Designing a minibinder against a Pyrobaculum PaREP1/PaREP8 family protein

The binder covers a helical surface of its target, an archaeal PaREP1/PaREP8 family protein from Pyrobaculum. Leucine, valine, proline and phenylalanine make much of this surface nonpolar, with polar and charged side chains among them.

Target sequence: MNCLVELAAYRARYLYPKGVEPVDAYLLFREFYRQLGTPLRAVIEFKVRKIGKRPSDFLERPWLFLRYMEEALGSHNAELLVSLFADFAKKHGVPPNVATEALRSEEGWKKLAQLLRNNGAG

Starting binder, 64 residues long: DEEEEVLRRRFLELEEALRERLRRMRARYPESESPEEYRRKKRLLEDFFLDIAEALWEMFREAQ

Structure prediction before any mutation:
Amino acid sequence: MNCLVELAAYRARYLYPKGVEPVDAYLLFREFYRQLGTPLRAVIEFKVRKIGKRPSDFLERPWLFLRYMEEALGSHNAELLVSLFADFAKKHGVPPNVATEALRSEEGWKKLAQLLRNNGAG
Amino acid sequence: DEEEEVLRRRFLELEEALRERLRRMRARYPESESPEEYRRKKRLLEDFFLDIAEALWEMFREAQ
């Protein structure tokens, strides 16, 4: 966890010395997913495989996450997981509606990525 | 027997870790949110925990 944040900060400082630290949407989602913890991730991946899908799909394309959780765990659990992502992303300056849409559609995901790049300018 | 006991113990350890994780997430809900929103999130988290616990038992049964 801290190593990925340290590496991202190191890259930004080393390659962009004038104080811009880009936050990658993929790094944001993967850190969120890691912070869920081993037991919860194991259950998620078990249930996703039970519906014939691969967890790597949403790890590579996070805009699939809400749909996968709805199919694997049911709608109310999917909404909870997305709200946890929104809470996590809020610490990084992301409005909750942007975070939620990022896990629902590719258009939403691109908006999150754009917002994170723009936040580095302000 | 001995193999089953080891699996059951490992499952109990995973269940305890999940309960502790959910407890920490619940403790971090913002106090500045409305009482209705807090109660709704708490109820959703409790329901989520029950569903995850059931899934952990399903995983244990299928691992045998």

At the start, the binder's first helix meets target Q35, L36, P39, L40 and L84. Its second helix lies along the target's stretch from L40 to K50 and also reaches N77, L80 and L81. All structures and outcomes here come from a structural model, so they are plausible predictions that no measurement has checked. Each trial makes one or more substitutions in the parent, the best binder up to that point, and is compared with it.

1. Binder D51, on the second helix, hydrogen bonds to target N77. What does D51Q do?

Prediction: The variant scores below the parent, and the model cannot place it on the target with confidence. The short, charged aspartate may suit N77 better than a longer, neutral amide, but there is no reliable structure to confirm this.

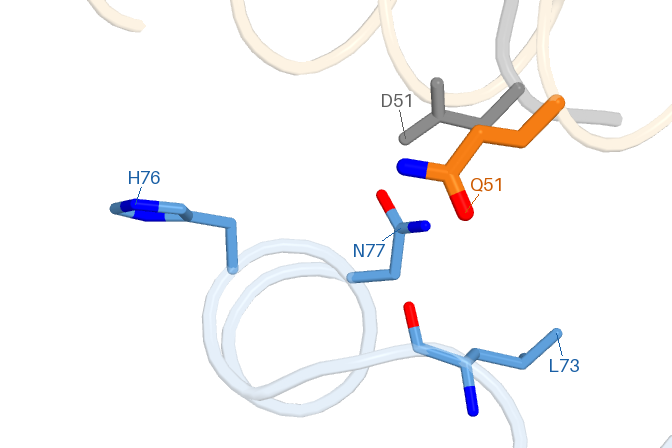
D51Q beside target L73, H76 and N77, with the old side chain in gray, the new one in orange and target residues in blue. Dashes in these pictures mark polar contacts in a single prediction; only those that persist from model to model count as bonds in the text.

2. Binder I52, on the second helix, rests against target L40 and V43. How does I52M fare?

Prediction: It is predicted to strengthen binding, and the variant becomes the parent. M52 keeps those contacts and also reaches target L73. Its longer, flexible side chain probably fills this nonpolar space more fully.

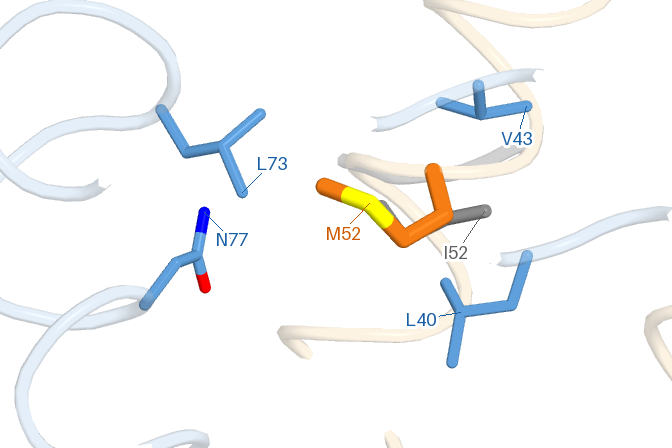
I52M with target L40, V43, L73 and N77.

3. On the first helix, binder R21 hydrogen bonds to the backbone of target Q35 and L36 and leans on L36. On the second, binder E54 has no steady partner, while M59 touches target A42, V43 and F46. What follows from R21E+E54A+M59L?

Prediction: The combination is predicted to diminish binding. E21 only grazes its former partners, L59 loses target V43, and binder Y29 loses a contact with target L84. Glutamate cannot donate hydrogen bonds to backbone carbonyls as arginine does, a plausible cause, though no substitution is tested alone here.

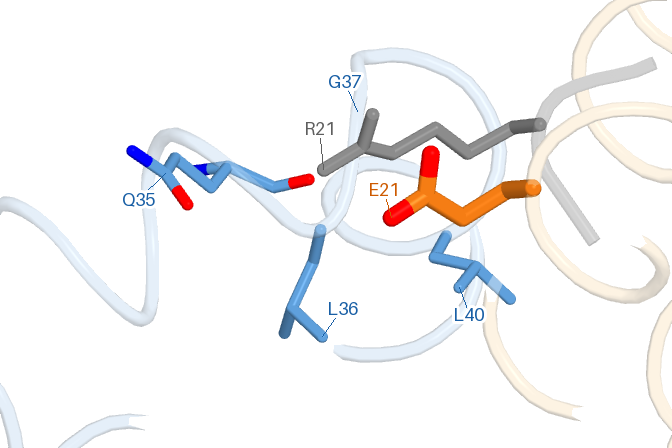
R21E with target Q35, L36, G37 and L40.

4. Binder E58, on the second helix, lies against target F46 and forms a salt bridge with target K47. What happens with E58W?

Prediction: It is predicted to be severely damaging, and no dependable binding arrangement emerges. Tryptophan removes a negative charge beside the target's lysines and adds a bulky ring, either of which could be responsible.

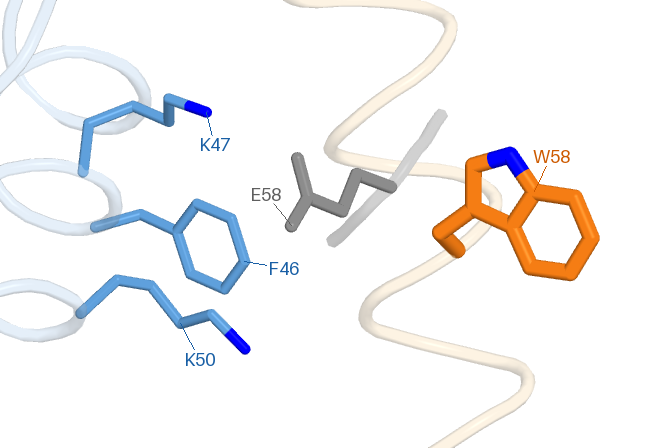
E58W, laid onto the parent's pose, with target F46, K47 and K50.

5. Binder Y29, on the first helix, touches target L84. How does Y29S compare?

Prediction: It scores below the parent. S29 has no lasting contact, binder M52 loses target V43, and binder E62 no longer rests against target K50. Serine is probably too small to replace the ring, and the effect appears to spread to the other helix.

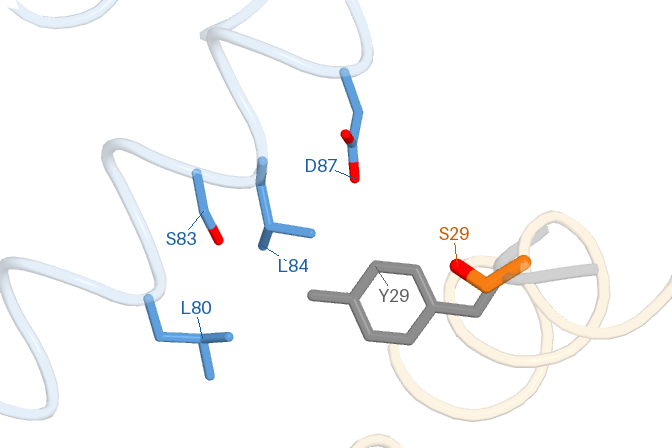
Y29S with target L80, S83, L84 and D87.

6. Binder M52 sits among target L40, V43 and L73. What is the effect of M52Q?

Prediction: Binding is predicted to weaken greatly, and the binder's placement becomes uncertain. Glutamine is close to methionine in length but polar, which suggests that this site needs nonpolar character as well as reach.

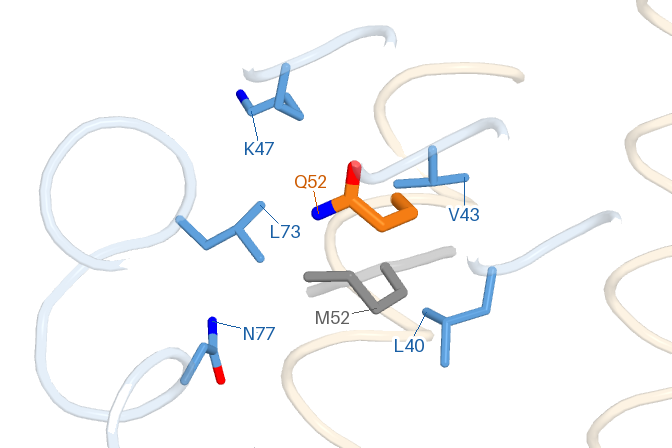
M52Q, laid onto the parent's pose, with target L40, V43, K47, L73 and N77.

7. Binder R10, early in the first helix, makes no steady contact with the target. What does R10M bring?

Prediction: It is predicted to boost binding greatly and is carried forward. M10 settles against target P39, and the binder shifts. Binder E13 now meets P39 too, while binder L14 and F49 meet target L40. In exchange, binder L18 leaves P39 and L40, and binder R21 loses its hydrogen bond to the backbone of target Q35. A nonpolar side chain against the proline ring likely favors this new seating.

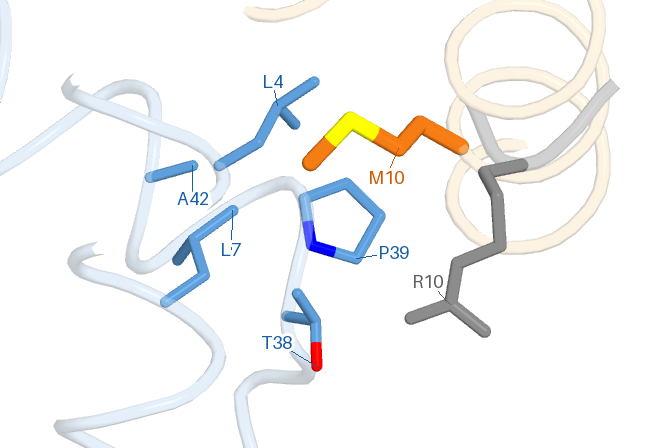
R10M, with the old binder laid onto the new pose, near target L4, L7, T38, P39 and A42.

8. Binder L14, on the first helix, now contacts target P39 and L40. How does L14M fare?

Prediction: The variant scores below the parent. M14 keeps P39 but loses L40, so branched leucine seems the better fit in this parent.

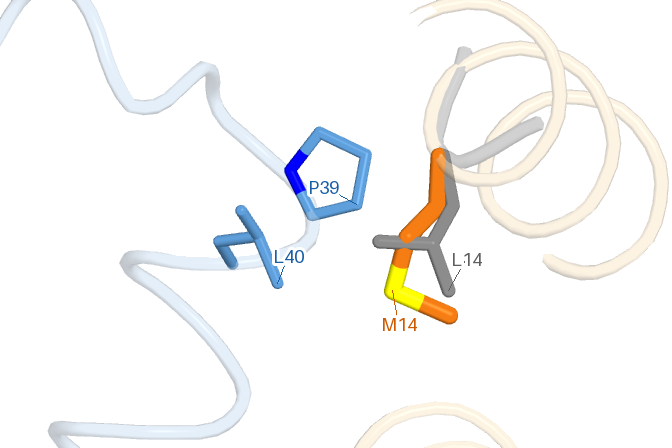
L14M with target P39 and L40.

9. In the shifted pose, binder R21 lies against target L84. What does R21K do?

Prediction: It is predicted to weaken binding. K21 retains the positive charge and still touches L84, so the contacts do not explain the loss.

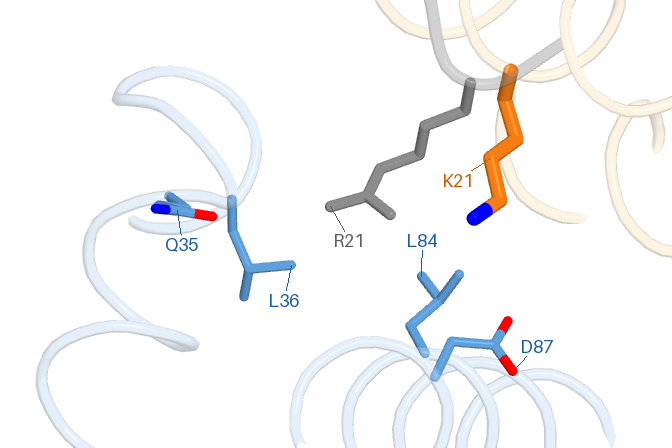
R21K with target Q35, L36, L84 and D87.

10. On the first helix, binder E5 and A17 have no steady target partners, while L14 touches target P39 and L40. What comes of E5R+L14M+A17Q?

Prediction: Together they are predicted to be advantageous, and all three pass into the parent. Q17 hydrogen bonds to the backbone of target L36, and binder R21 gains a hydrogen bond to target Q35. M14 touches P39 and L40 this time, while R5 has no steady contact. Since L14M alone scores below the same parent, the new amide at position 17 is a plausible contributor, but its effect is not isolated.

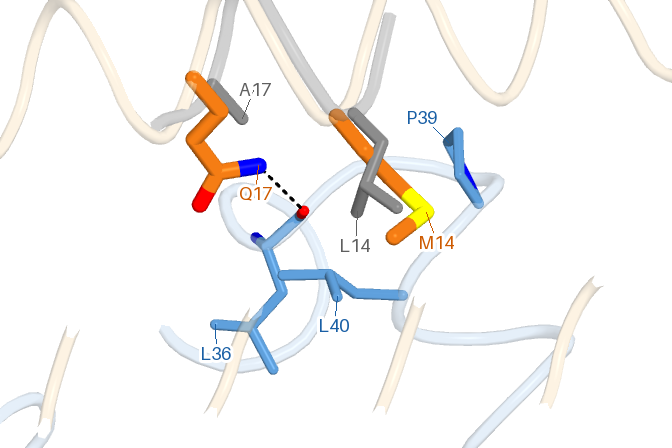
L14M+A17Q with target L36, P39 and L40.

11. Binder D1, in the loop at the start of the chain, has no stable contact with the target. What is the effect of D1S?

Prediction: It scores about level with the parent and is not kept. S1 finds no partner either, as expected for a position away from the interface.

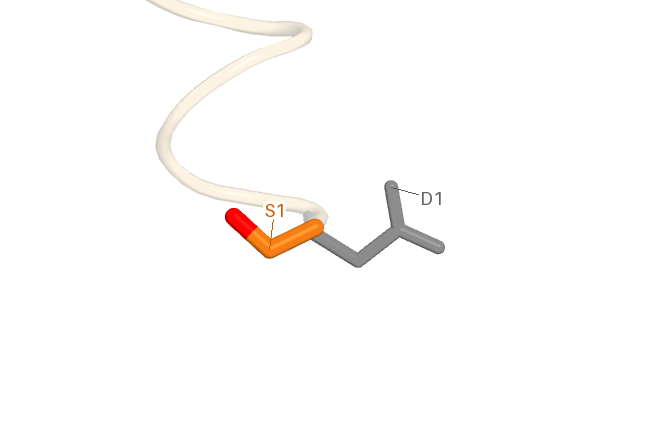
D1S, with no target residue close enough to be drawn.

12. Binder L45, on the second helix, rests on target L80. How does L45I compare?

Prediction: It is predicted to diminish binding. I45 only brushes L80. The two side chains are equal in size, but isoleucine branches nearer the backbone and probably puts less bulk where L80 can meet it.

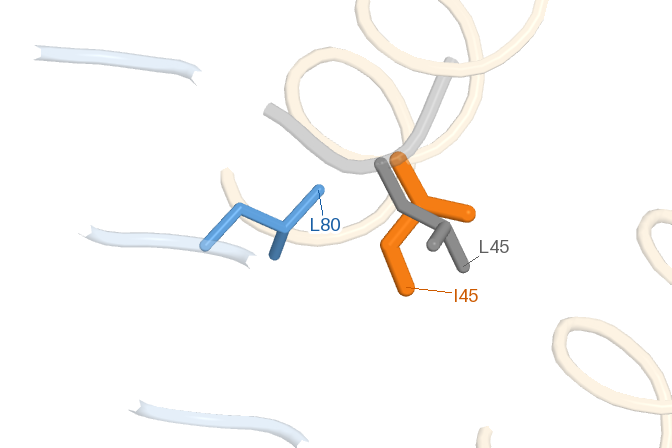
L45I with target L80.

13. Binder R21 now hydrogen bonds to target Q35 and lies against target L84. What does R21E do on its own?

Prediction: It scores below the parent. E21 scarcely reaches either residue, and binder Q17 loses its hydrogen bond to the backbone of target L36. Binder R28 gains packing and a salt bridge with target D87, apparently too little to compensate. Arginine's length and hydrogen-bonding tip may both matter, given that lysine also falls short.

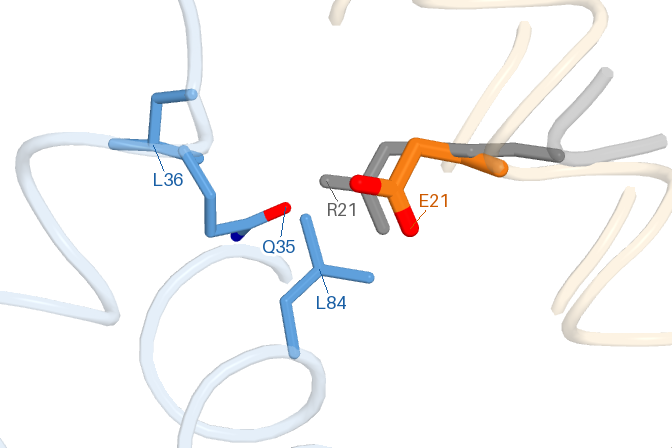
R21E with target Q35, L36 and L84.

14. Binder Q17 hydrogen bonds to the backbone of target L36. What happens with Q17H?

Prediction: Binding is predicted to weaken sharply. H17 makes only glancing contact with target Q35, L36 and G37. Binder R21 loses its hydrogen bond to Q35, and binder R24 comes near the like charge of target K91. The rigid ring probably cannot place a donor where glutamine's flexible amide does.

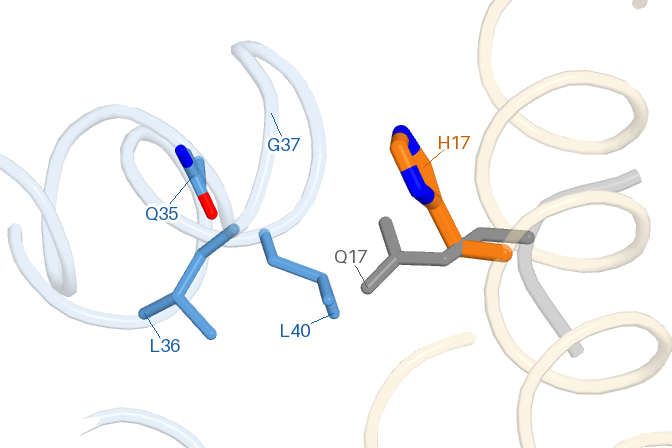
Q17H with target Q35, L36, G37 and L40.

15. Binder R28, on the first helix, only just reaches target D87. How does R28Q fare?

Prediction: It is predicted to be tolerated, with no clear gain, so the parent stays. Q28 has no steady contact, suggesting that the faint touch on D87 contributes little.

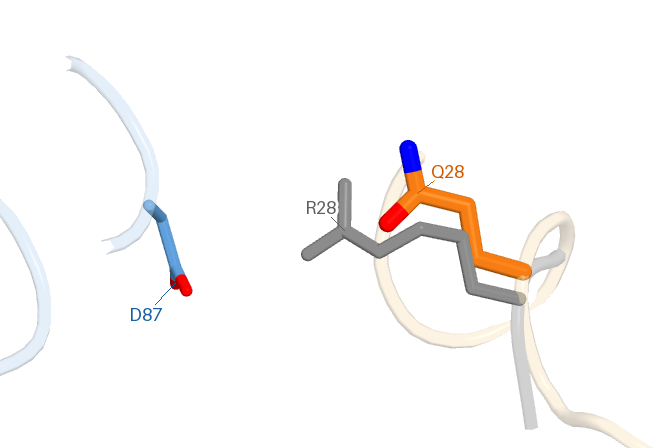
R28Q with target D87.

16. Binder F49, on the second helix, sits against target L40. What follows from F49L?

Prediction: The variant scores far below the parent. L49 has no steady hold on the target, binder L45 loses target L80, and binder R24 approaches the similarly positive target K91. Leucine is nonpolar too, but seems to lack the reach of the aromatic ring.

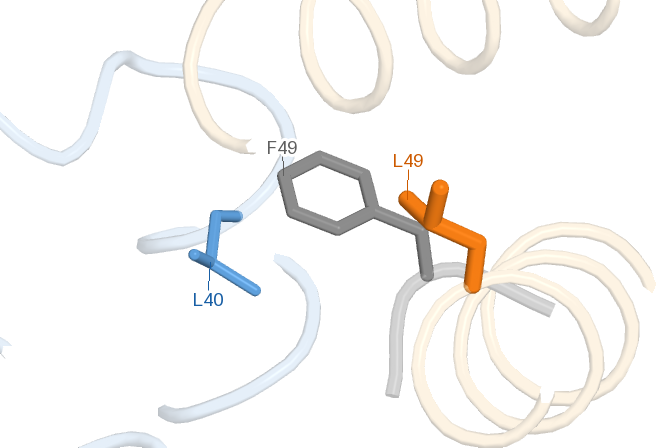
F49L with target L40.

17. Binder F48, on the second helix, nestles among target L40, N77, L80 and L81. What does F48S do?

Prediction: It is predicted to be highly damaging. S48 hydrogen bonds to N77 and still touches L80, but gives up L40 and L81, and binder F49 also loses L40. Binder M52 and A55 pick up target N77 and V43, respectively. These gains probably cannot repay the loss of a large ring among the target's leucines.

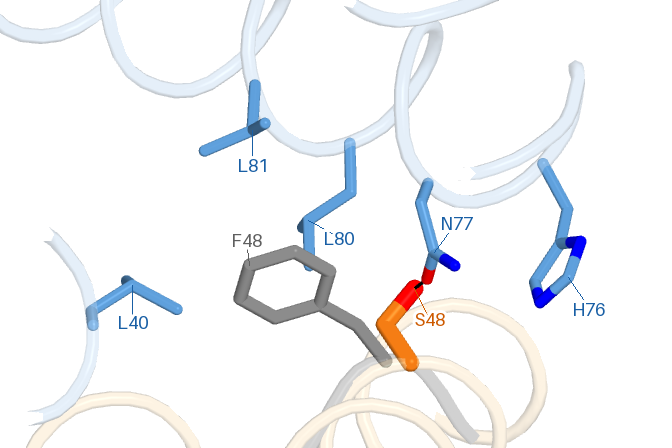
F48S with target L40, H76, N77, L80 and L81.

18. Binder Q17 bonds to the backbone of target L36. On the second helix, binder M52 touches target L40 and L73, and binder L56 touches target V43. What comes of Q17R+M52I+L56Q?

Prediction: The set is predicted to diminish binding greatly and yields no trustworthy pose. It replaces a hydrogen-bonding amide, undoes the substitution from trial 2 and puts a polar group beside a valine. Any of these could contribute, and their shares cannot be separated.

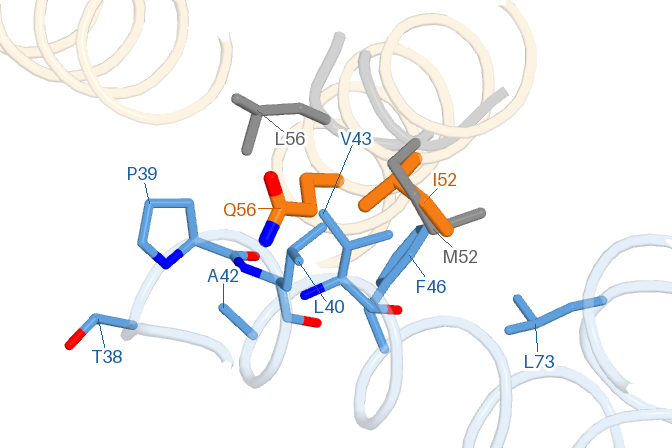
M52I+L56Q, laid onto the parent's pose, with target residues including L40, V43, F46 and L73.

19. Binder E13, on the first helix, touches target P39. On the second, binder L45 meets target L80, and binder M59 meets target A42 and F46. How does E13Q+L45I+M59L compare?

Prediction: It scores below the parent. Q13 keeps P39, but I45 hardly reaches L80 and L59 loses A42. Binder R21 loses its hydrogen bond to target Q35, binder R28 nears the like charge of target K90, and binder A55 gains target V43. L45I is unfavorable alone and may explain part of the drop, while the roles of the other substitutions remain unresolved.

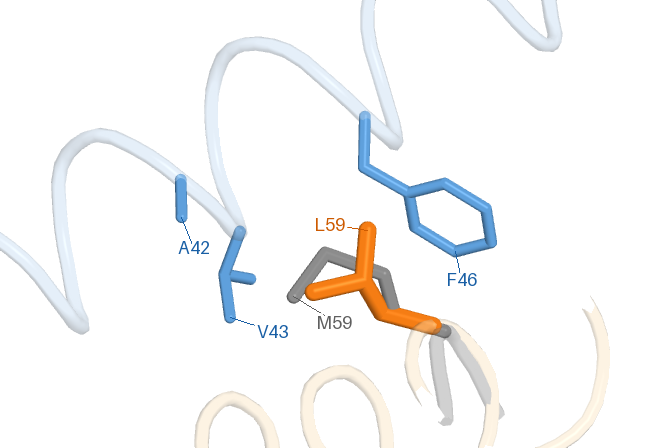
M59L with target A42, V43 and F46.

The best design overall comes from trial 10 and carries E5R+R10M+L14M+A17Q+I52M. It scores far above the starting binder, and its interface is predicted with confidence.

Final sequence: DEEERVLRRMFLEMEEQLRERLRRMRARYPESESPEEYRRKKRLLEDFFLDMAEALWEMFREAQ

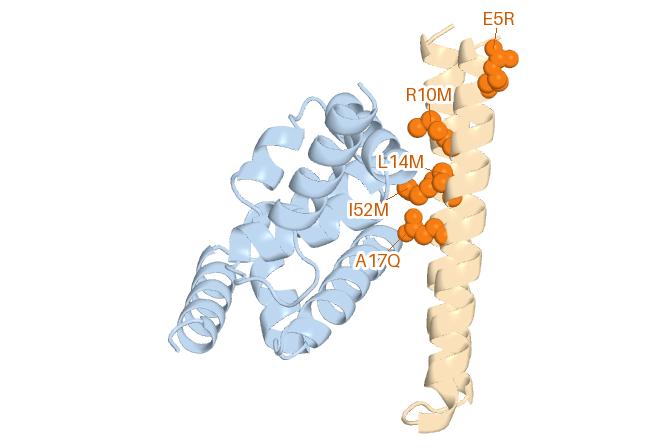
The whole final complex, with the target in pale blue, the binder in pale orange and the side chains that differ from the start as orange spheres.

What does this target want from a binder?

The predictions favor large nonpolar side chains at the center of the second helix. Binder F48 sits among target L40, L80 and L81, binder F49 covers L40, and binder M52 reaches target L73. Methionine is preferred to isoleucine or glutamine at position 52, and leucine to isoleucine at position 45. Binder L56 and M59 extend this cover over target V43, A42 and F46, though neither is tested alone.

On the first helix, the predictions favor methionine at position 10 against target P39, glutamine at 17 to bond with the backbone of target L36, and arginine at 21 to span target Q35 and L84. Binder position 14 lends nonpolar contact to target P39 and L40, with no evidence that methionine itself improves on leucine.

Around this core, the favored design matches polar partners: binder D51 with target N77, binder E58 with target K47 and K50, binder E62 with target K50, and binder R40 with target E79. Of these binder residues, only D51 and E58 are tested.

The predictions argue against shrinking the central aromatic rings, making position 52 polar, replacing E58 with a bulky neutral residue, or disturbing the hydrogen bonds from positions 17 and 21. Even conservative swaps such as R21K and L45I are predicted to weaken binding, so side-chain shape and reach appear to matter alongside chemical class.